Antibody recognition of a Marinobacter plasmid stabilization protein

How can an antibody cover exposed hydrocarbon without stranding the charged groups beside it? This site on the plasmid stabilization system protein from Marinobacter mixes hydrophobic side chains, which favor burial, with acidic, basic and polar ones, which need water or a partner.

Target sequence: MHPLWKVEFSQKASSDFDDIILHTAENFGQHQAERYSRLIANCIKELSEYGPLHPLARNRPELIACAQSMRIQRQGQRAKHIVFFTAVTAPTTQKILILRLLHESMDFGEHL

Starting antibody Fv: VH: EVTLKESGPALVKPTQTLTLTCTFSGFSLSFGVLSAGWIRQPPGKALEWLANIYFEFIISYNPSLKNRLTISKDTSKNQVVLTMTNMDPVDTATYYCARVYKQYFDVWGQGTMVTVSS VL: DIQMTQSPSSLSASVGDRVTITCLASEDIDNNVAWYQQKPGKAPKLLIYAATKLASGVPSRFSGSGSGTDYTLTISSLQPEDFATYYCQQGHNVLLTFGGGTKVEIK

This is the structural model for those sequences.
Amino acid sequence: MHPLWKVEFSQKASSDFDDIILHTAENFGQHQAERYSRLIANCIKELSEYGPLHPLARNRPELIACAQSMRIQRQGQRAKHIVFFTAVTAPTTQKILILRLLHESMDFGEHL
Amino acid sequence: EVTLKESGPALVKPTQTLTLTCTFSGFSLSFGVLSAGWIRQPPGKALEWLANIYFEFIISYNPSLKNRLTISKDTSKNQVVLTMTNMDPVDTATYYCARVYKQYFDVWGQGTMVTVSS
Amino acid sequence: DIQMTQSPSSLSASVGDRVTITCLASEDIDNNVAWYQQKPGKAPKLLIYAATKLASGVPSRFSGSGSGTDYTLTISSLQPEDFATYYCQQGHNVLLTFGGGTKVEIK
Repeated sequence: MHPLWKVEFSQKASSDFDDIILHTAENFGQHQAERYSRLIANCIKELSEYGPLHPLARNRPELIACAQSMRIQRQGQRAKHIVFFTAVTAPTTQKILILRLLHESMDFGEHL
Repeated sequence: EVTLKESGPALVKPTQTLTLTCTFSGFSLSFGVLSAGWIRQPPGKALEWLANIYFEFIISYNPSLKNRLTISKDTSKNQVVLTMTNMDPVDTATYYCARVYKQYFDVWGQGTMVTVSS
Repeated sequence: DIQMTQSPSSLSASVGDRVTITCLASEDIDNNVAWYQQKPGKAPKLLIYAATKLASGVPSRFSGSGSGTDYTLTISSLQPEDFATYYCQQGHNVLLTFGGGTKVEIK
């Protein structure tokens, strides 16, 4: 049985997450920010359990070599943000680096 | 408003394991999505980062200390816990917990002084 | 491992002086730097993040600048309450590091 993938945030991904939560709280209230932050966390946790072979993961080589994306969703209900990541394999370790959390309306190439 | 408070022993003997607890209060978001870190400062010396935990499970450690450190969350108690094994007199320092925001520390606890001595 | 070399280690200045503190990173950190103020006996306080952004409640006399490997904290007109030690910190990767600190003494 493979161990869980270790997930790391890039600086930009950490900033994206905090910006999303602040924006949600300011525009839709604290309760919605809590729900959305939990939704994002749960999707990243699924990614840590499945790794780069997650059923919802898509290869995005047109954006960055070895990059993948996964839409944030709950039981098929799609949210507005997409996780961009890459998998890094080193001796004895399996890591996922979260590159960005981008809104679906953004030009992904410009922000990657 | 988020506040953080460190607790743990003021005195530890060499070779013992230190356990420090950081208790969060006043937060408006679920504790499970808060990110936290630990930083220490020996008397009269610079700040040294020890560990971060993001959400419930994303962890990073200072590589010079990684074999001695464990960071975890106890969500039932709103606590972040740091353990540091094999304490030595050079580990005497004030230990701070802090909230992590965009890889920076925007809210700090007041710190707890830990002395390692026979 | 990204090293942060902070200079000077200490300085003395008069009220009203412009004070400049620098940090040199061992590699390009893409503006991923924060500055902290620490008064004696107190926890550090975040002043600047992302190289240039002022943290909430921080007086406008504090500013940050720089790019690449070279970053600067400026206090435009030193006040008596600015006696403190200042630290830079890089957040470019998951392995965070602090500068050695700069002690500012007010004459």

The structures and binding effects described here may be plausible, but all are computed and none is measured. Binder residues carry HC for heavy chain or LC for light chain, and all others belong to the target. Numbering runs sequentially along each chain and follows no antibody scheme. Each mutant is made from and compared with the incumbent, the best design so far.

Good or bad for binding: L to G at HC position 29, with V to F at HC position 33?

Prediction: Very bad. In CDR-H1, HC L29 rests against target A33 and E34, and HC V33 against S37. The mutant has no reliable placement on the target. Losing one side chain while enlarging another may spoil the loop's fit, but neither edit can be blamed alone.

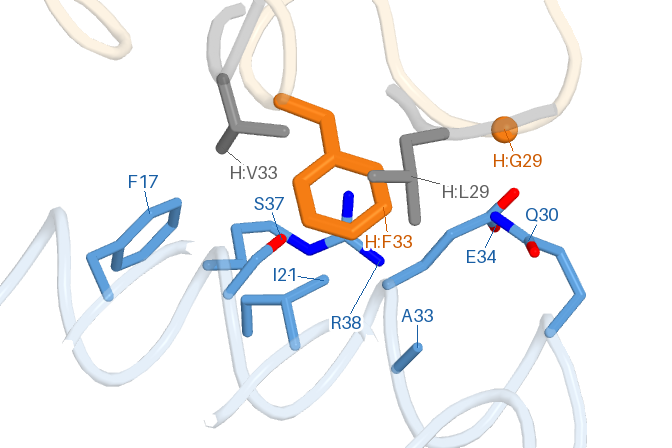
The edits L to G at HC 29 and V to F at HC 33, with old side chains gray, new ones orange, and target residues including A33, E34 and S37 blue. Throughout, dashed lines are the polar contacts of just the one model drawn; the text goes by what most predictions agree on, which may be fewer bonds.

How does G to L at HC position 32, with F to R at HC position 55, alter recognition of the target?

Prediction: Recognition worsens greatly. HC G32 only grazes target R38, whereas HC F55 lies against F9, F17 and A41. The mutant cannot be placed with confidence. Putting a charge on that hydrophobic patch is plausibly costly, although the added leucine may also contribute.

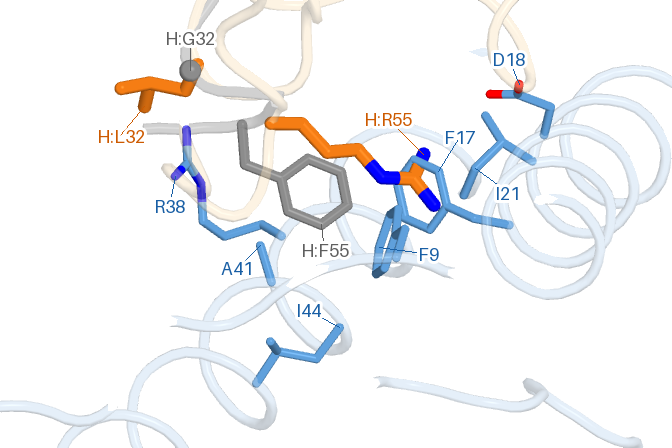
G to L at HC 32 and F to R at HC 55, laid onto the incumbent's pose near target F9, F17, R38 and A41.

In which direction does I to V at HC position 58 shift affinity?

Prediction: Downward; affinity likely drops. HC I58 covers V7 and F9 on a target strand. Valine is one carbon smaller and may fill that space less well, though the mutant's position is too uncertain to show this.

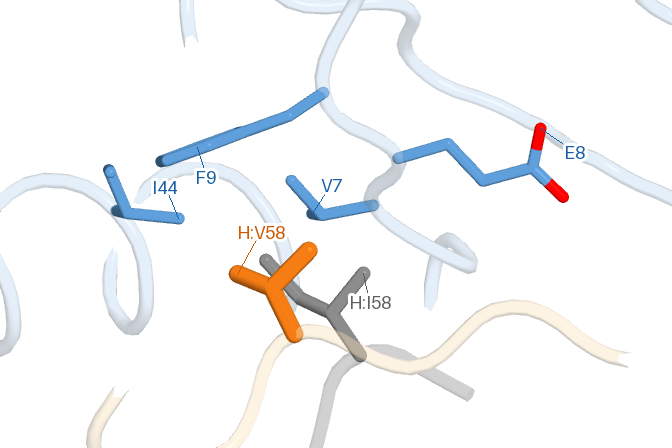
I to V at HC 58, with target V7, E8, F9 and I44.

Is Y to F at HC position 101 good or bad for binding?

Prediction: Very good, and this mutant becomes the incumbent. The CDR-H3 ring lies against target D18 with or without its hydroxyl, and elsewhere HC L29 gains contact with Q30. Removing the hydroxyl might ease burial of the ring, but the contacts do not explain so large a gain.

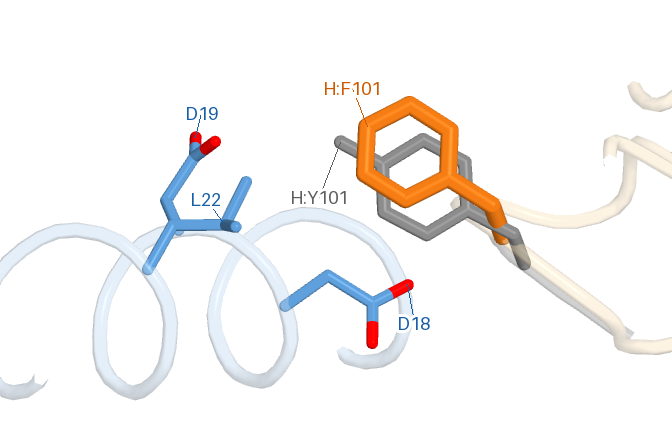
Y to F at HC 101, with target D18, D19 and L22.

What happens to recognition with F to L at HC position 55 and I to V at HC position 58?

Prediction: It worsens. HC L55 keeps target F17 and A41 but no longer reaches F9, while HC V58 still meets V7, E8 and F9. Backbone hydrogen bonds from HC S30 to E34 and HC K102 to Q11 disappear. Together, the smaller side chains probably cover the hydrophobic patch less snugly.

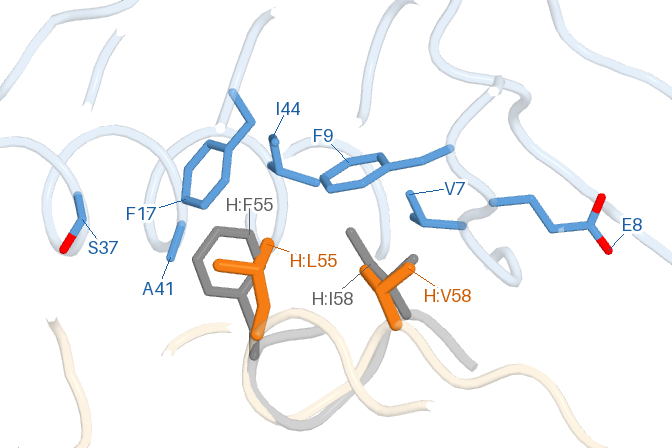
F to L at HC 55 and I to V at HC 58, near target V7, F9, F17 and A41.

Which way does affinity move with G to F at HC position 32 and F to L at HC position 55?

Prediction: Neither way; affinity is likely about the same, and the incumbent stays. HC F32 spreads over target S37, R38 and A41, where glycine only brushes R38, and HC I59 gains a backbone hydrogen bond with V7. However, HC L55 loses F9 and HC V33 loses S37. The gains and losses may cancel.

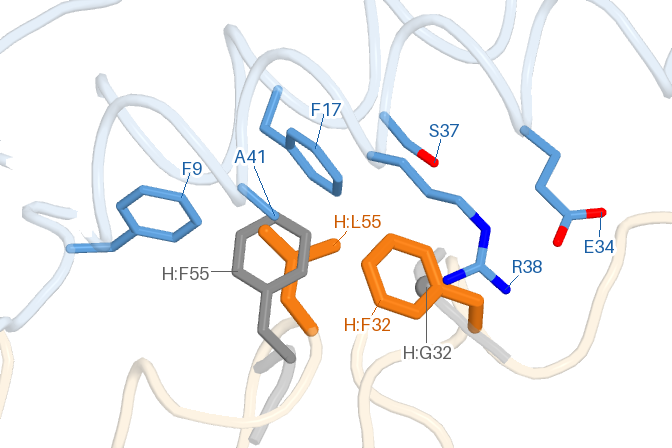
G to F at HC 32 and F to L at HC 55, near target F17, S37, R38 and A41.

Good or bad for binding: I to W at HC position 58?

Prediction: Very bad. HC I58 fits against target V7, E8 and F9, and no dependable bound arrangement emerges with tryptophan. Its indole is probably too bulky. Since valine also fares worse, size and shape appear to matter here as well as hydrophobicity.

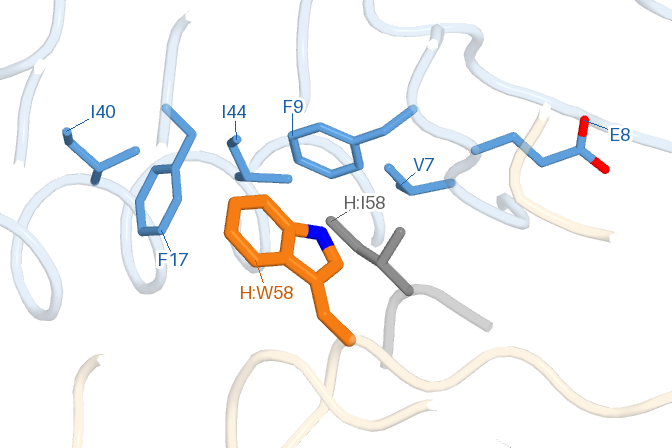
I to W at HC 58, near target V7, E8, F9 and I44.

How does S to K at HC position 28, with S to Y at HC position 30, alter recognition?

Prediction: Recognition worsens. HC S28 lightly touches target Q30 and E34, but lysine finds no lasting partner. HC Y30 leans on E34 and R38, yet lacks the serine's backbone hydrogen bond to E34, and HC L29 loses Q30. The larger pair may disturb how CDR-H1 sits on the helix.

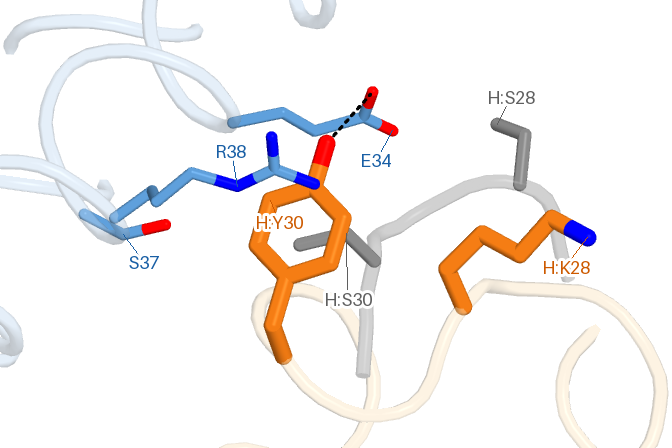
S to K at HC 28 and S to Y at HC 30, with the old binder laid onto the new pose near target E34, S37 and R38.

In which direction does affinity shift with Y to R at HC position 54 and F to Y at HC position 101?

Prediction: Upward; affinity likely rises, and both edits enter the incumbent. HC R54 keeps the tyrosine's contact with target F9 and adds a salt bridge to D18. HC Y101 meets L22 as well as D18, while HC F55 loses F9. Arginine seems suited to a border between hydrophobic and acidic surfaces. The earlier advantage of HC F101 hints that arginine drives the gain, but it is not tested alone.

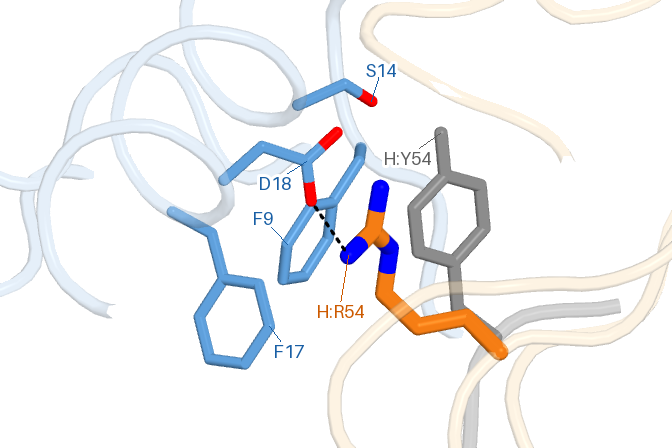
Y to R at HC 54, with target F9, S14, F17 and D18.

Is A to V at HC position 36 good or bad for binding?

Prediction: Very bad. Neither residue keeps contact with the target, yet the binder shifts. HC I58 loses target V7, HC Y101 loses D18, and HC K102 loses its backbone hydrogen bond to Q11. Extra bulk within the antibody may displace the binding loops.

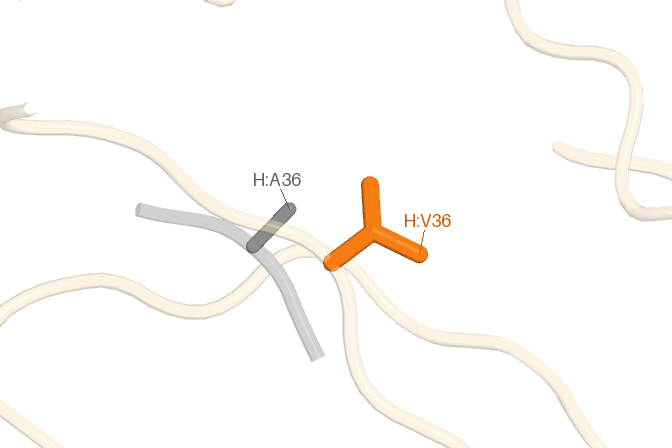
A to V at HC 36, with no target residue near enough to draw.

How does recognition respond to F to L at HC position 55 and V to L at LC position 94?

Prediction: It worsens. HC L55 retains target F17 and A41, and LC L94 extends the valine's contact with E8 to F9 and S10. Elsewhere, HC V33 loses E34 and HC K102 loses its backbone bond to Q11. These mixed changes do not clearly explain the decline.

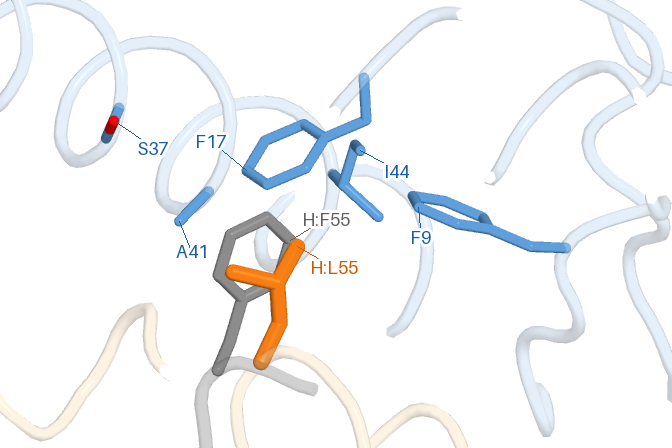
F to L at HC 55, near target F9, F17 and A41.

Which way does N to T at LC position 32 move affinity?

Prediction: Neither way; affinity is likely about unchanged, so the incumbent stays. Both small polar side chains rest against target Q11, which suggests that they do similar work. HC V33 loses E34 without evident cost.

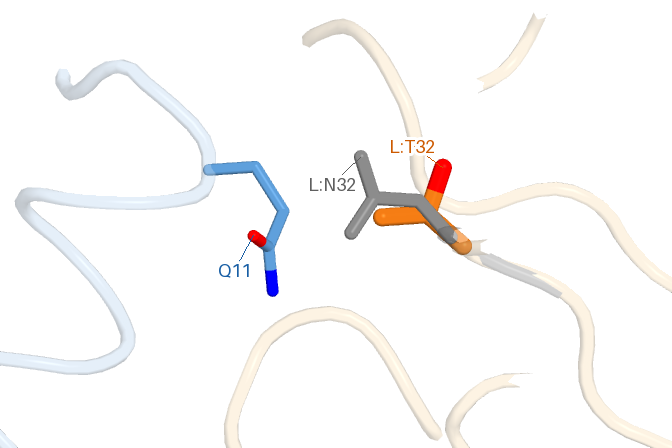
N to T at LC 32, beside target Q11.

Good or bad for binding: Y to G at HC position 104, with N to T at LC position 32?

Prediction: Good, and both edits are carried forward. HC 104 only skims target Q11 before and after, while LC 32 moves from Q11 to K12. HC R54 gains hydrogen bonds to S14 and contact with F17, although HC V33 loses I21 and E34. Because the LC edit alone is neutral, the glycine seems to matter, by itself or with threonine. Removing the ring may let neighboring loops settle differently.

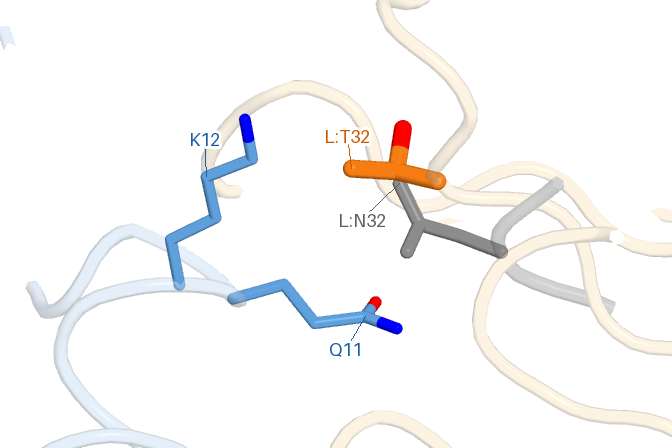
N to T at LC 32, with target Q11 and K12.

How does I to Q at HC position 58 alter recognition?

Prediction: Recognition worsens sharply. HC Q58 keeps target E8 and F9 and forms a hydrogen bond to the F9 backbone, but gives up V7. The binder shifts, and HC R54 loses S14 and F17. A new polar bond apparently cannot replace the isoleucine's hydrophobic fit.

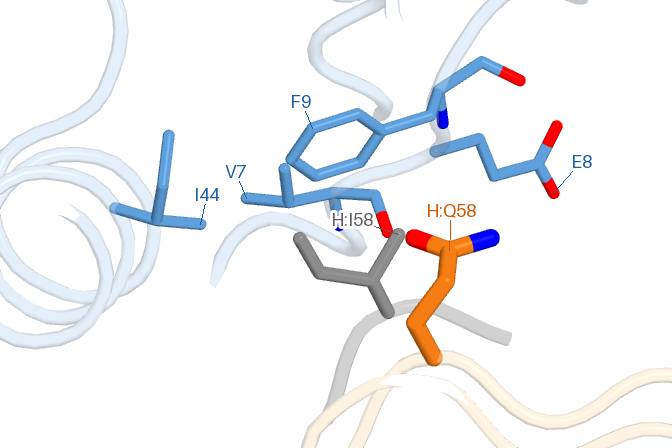
I to Q at HC 58, with target V7, E8, F9 and I44.

In which direction does affinity shift with L to I at HC position 29 and N to S at LC position 93?

Prediction: Steeply downward. HC I29 fails to keep the leucine's contact with target Q30, while LC 93 still has a backbone hydrogen bond to Q11. The binder moves, again parting HC R54 from S14 and F17. Branching nearer the backbone may reshape CDR-H1, but the edits cannot be separated.

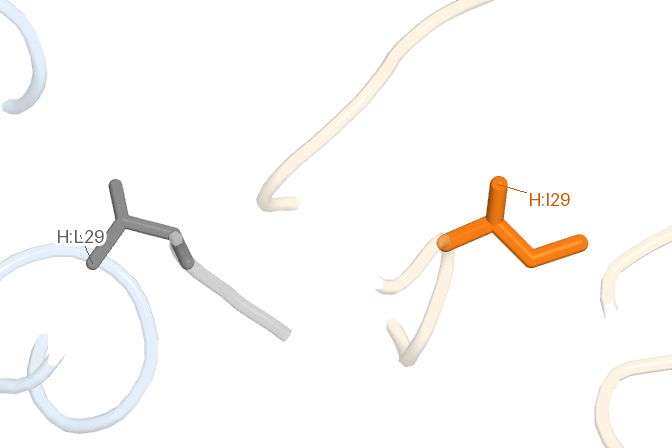
L to I at HC 29, with the old binder laid onto the new pose and no target residue near enough to draw.

Is D to Y at LC position 30 good or bad for binding?

Prediction: Bad. LC D30 forms a salt bridge with target K12, which tyrosine scarcely reaches. Loss of the complementary charge is the likely cause.

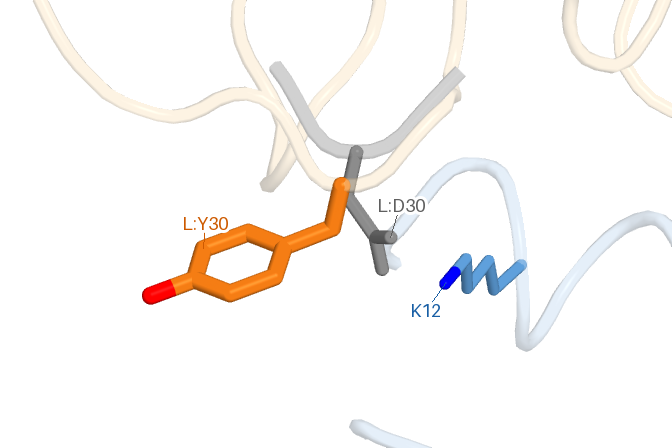
D to Y at LC 30, beside target K12.

What does I to W at HC position 59 do to recognition?

Prediction: Recognition is essentially unchanged, and the incumbent stays. HC I59 just brushes target V7 and E8, whereas tryptophan lies against K6 and makes a backbone hydrogen bond to it. HC F55 also regains F9. This position seems to have room for bulk without rewarding it.

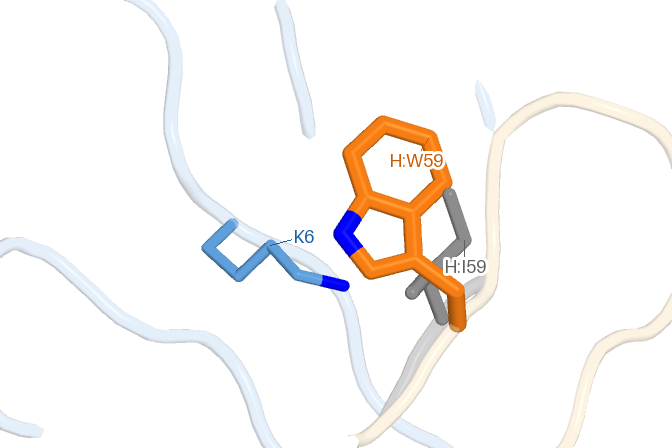
I to W at HC 59, beside target K6.

Which way does affinity move with F to P at HC position 57 and G to Y at LC position 91?

Prediction: Downward; affinity likely drops a long way. HC F57 covers target I44 and K45, while proline meets V7 and S48 instead. LC Y91 presses on Q11, which glycine only grazes. The binder shifts, and HC Q103 loses its backbone bond to Q11. Lost aromatic cover, a constrained backbone or crowding by tyrosine could each contribute.

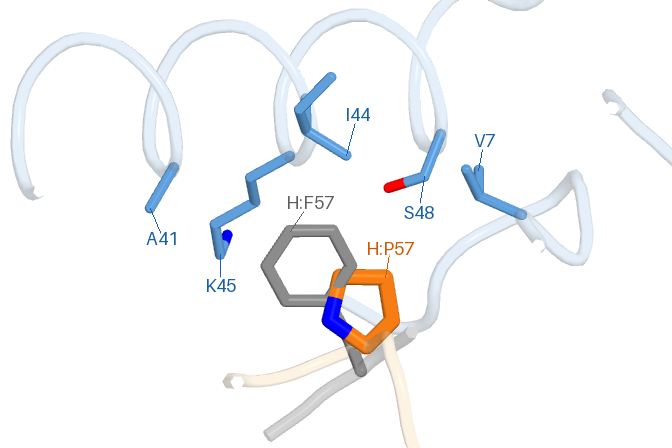
F to P at HC 57, near target V7, I44, K45 and S48.

The best design overall carries Y to R at HC position 54, Y to G at HC position 104 and N to T at LC position 32, with HC 101 back at its original tyrosine. It is predicted to bind far better than the start, and its interface is modelled with confidence.

Final sequence: VH: EVTLKESGPALVKPTQTLTLTCTFSGFSLSFGVLSAGWIRQPPGKALEWLANIRFEFIISYNPSLKNRLTISKDTSKNQVVLTMTNMDPVDTATYYCARVYKQGFDVWGQGTMVTVSS VL: DIQMTQSPSSLSASVGDRVTITCLASEDIDNTVAWYQQKPGKAPKLLIYAATKLASGVPSRFSGSGSGTDYTLTISSLQPEDFATYYCQQGHNVLLTFGGGTKVEIK

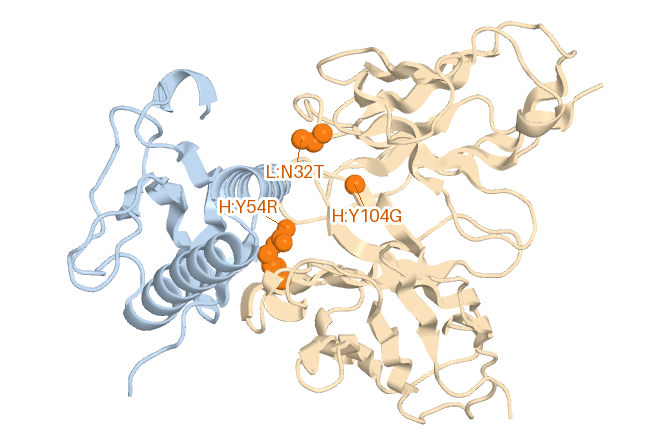
The whole final complex, with the target pale blue, the binder pale orange and side chains that differ from the start as orange spheres.

What does this target want from a binder? The predictions favor a closely fitted hydrophobic CDR-H2, with HC F55 on target F17 and A41, HC F57 on I44 and K45, and HC I58 along V7 to F9, where smaller, bulkier and polar replacements all fare worse. Around this patch they favor matched charges: HC R54 with D18, LC D30 with K12 and, though never varied, HC K102 with D19. HC L29 rests on Q30, HC Q103 and LC N93 hold Q11 through backbone hydrogen bonds, and glycine suits HC 104 alongside LC T32.

The predictions argue against enlarging HC 36 or removing the acid at LC 30. From paired edits only, they also discourage replacing HC L29 or the rings at HC 55 and 57. Extra contacts alone do not ensure better predicted binding, especially when an edit unseats the loops already in place.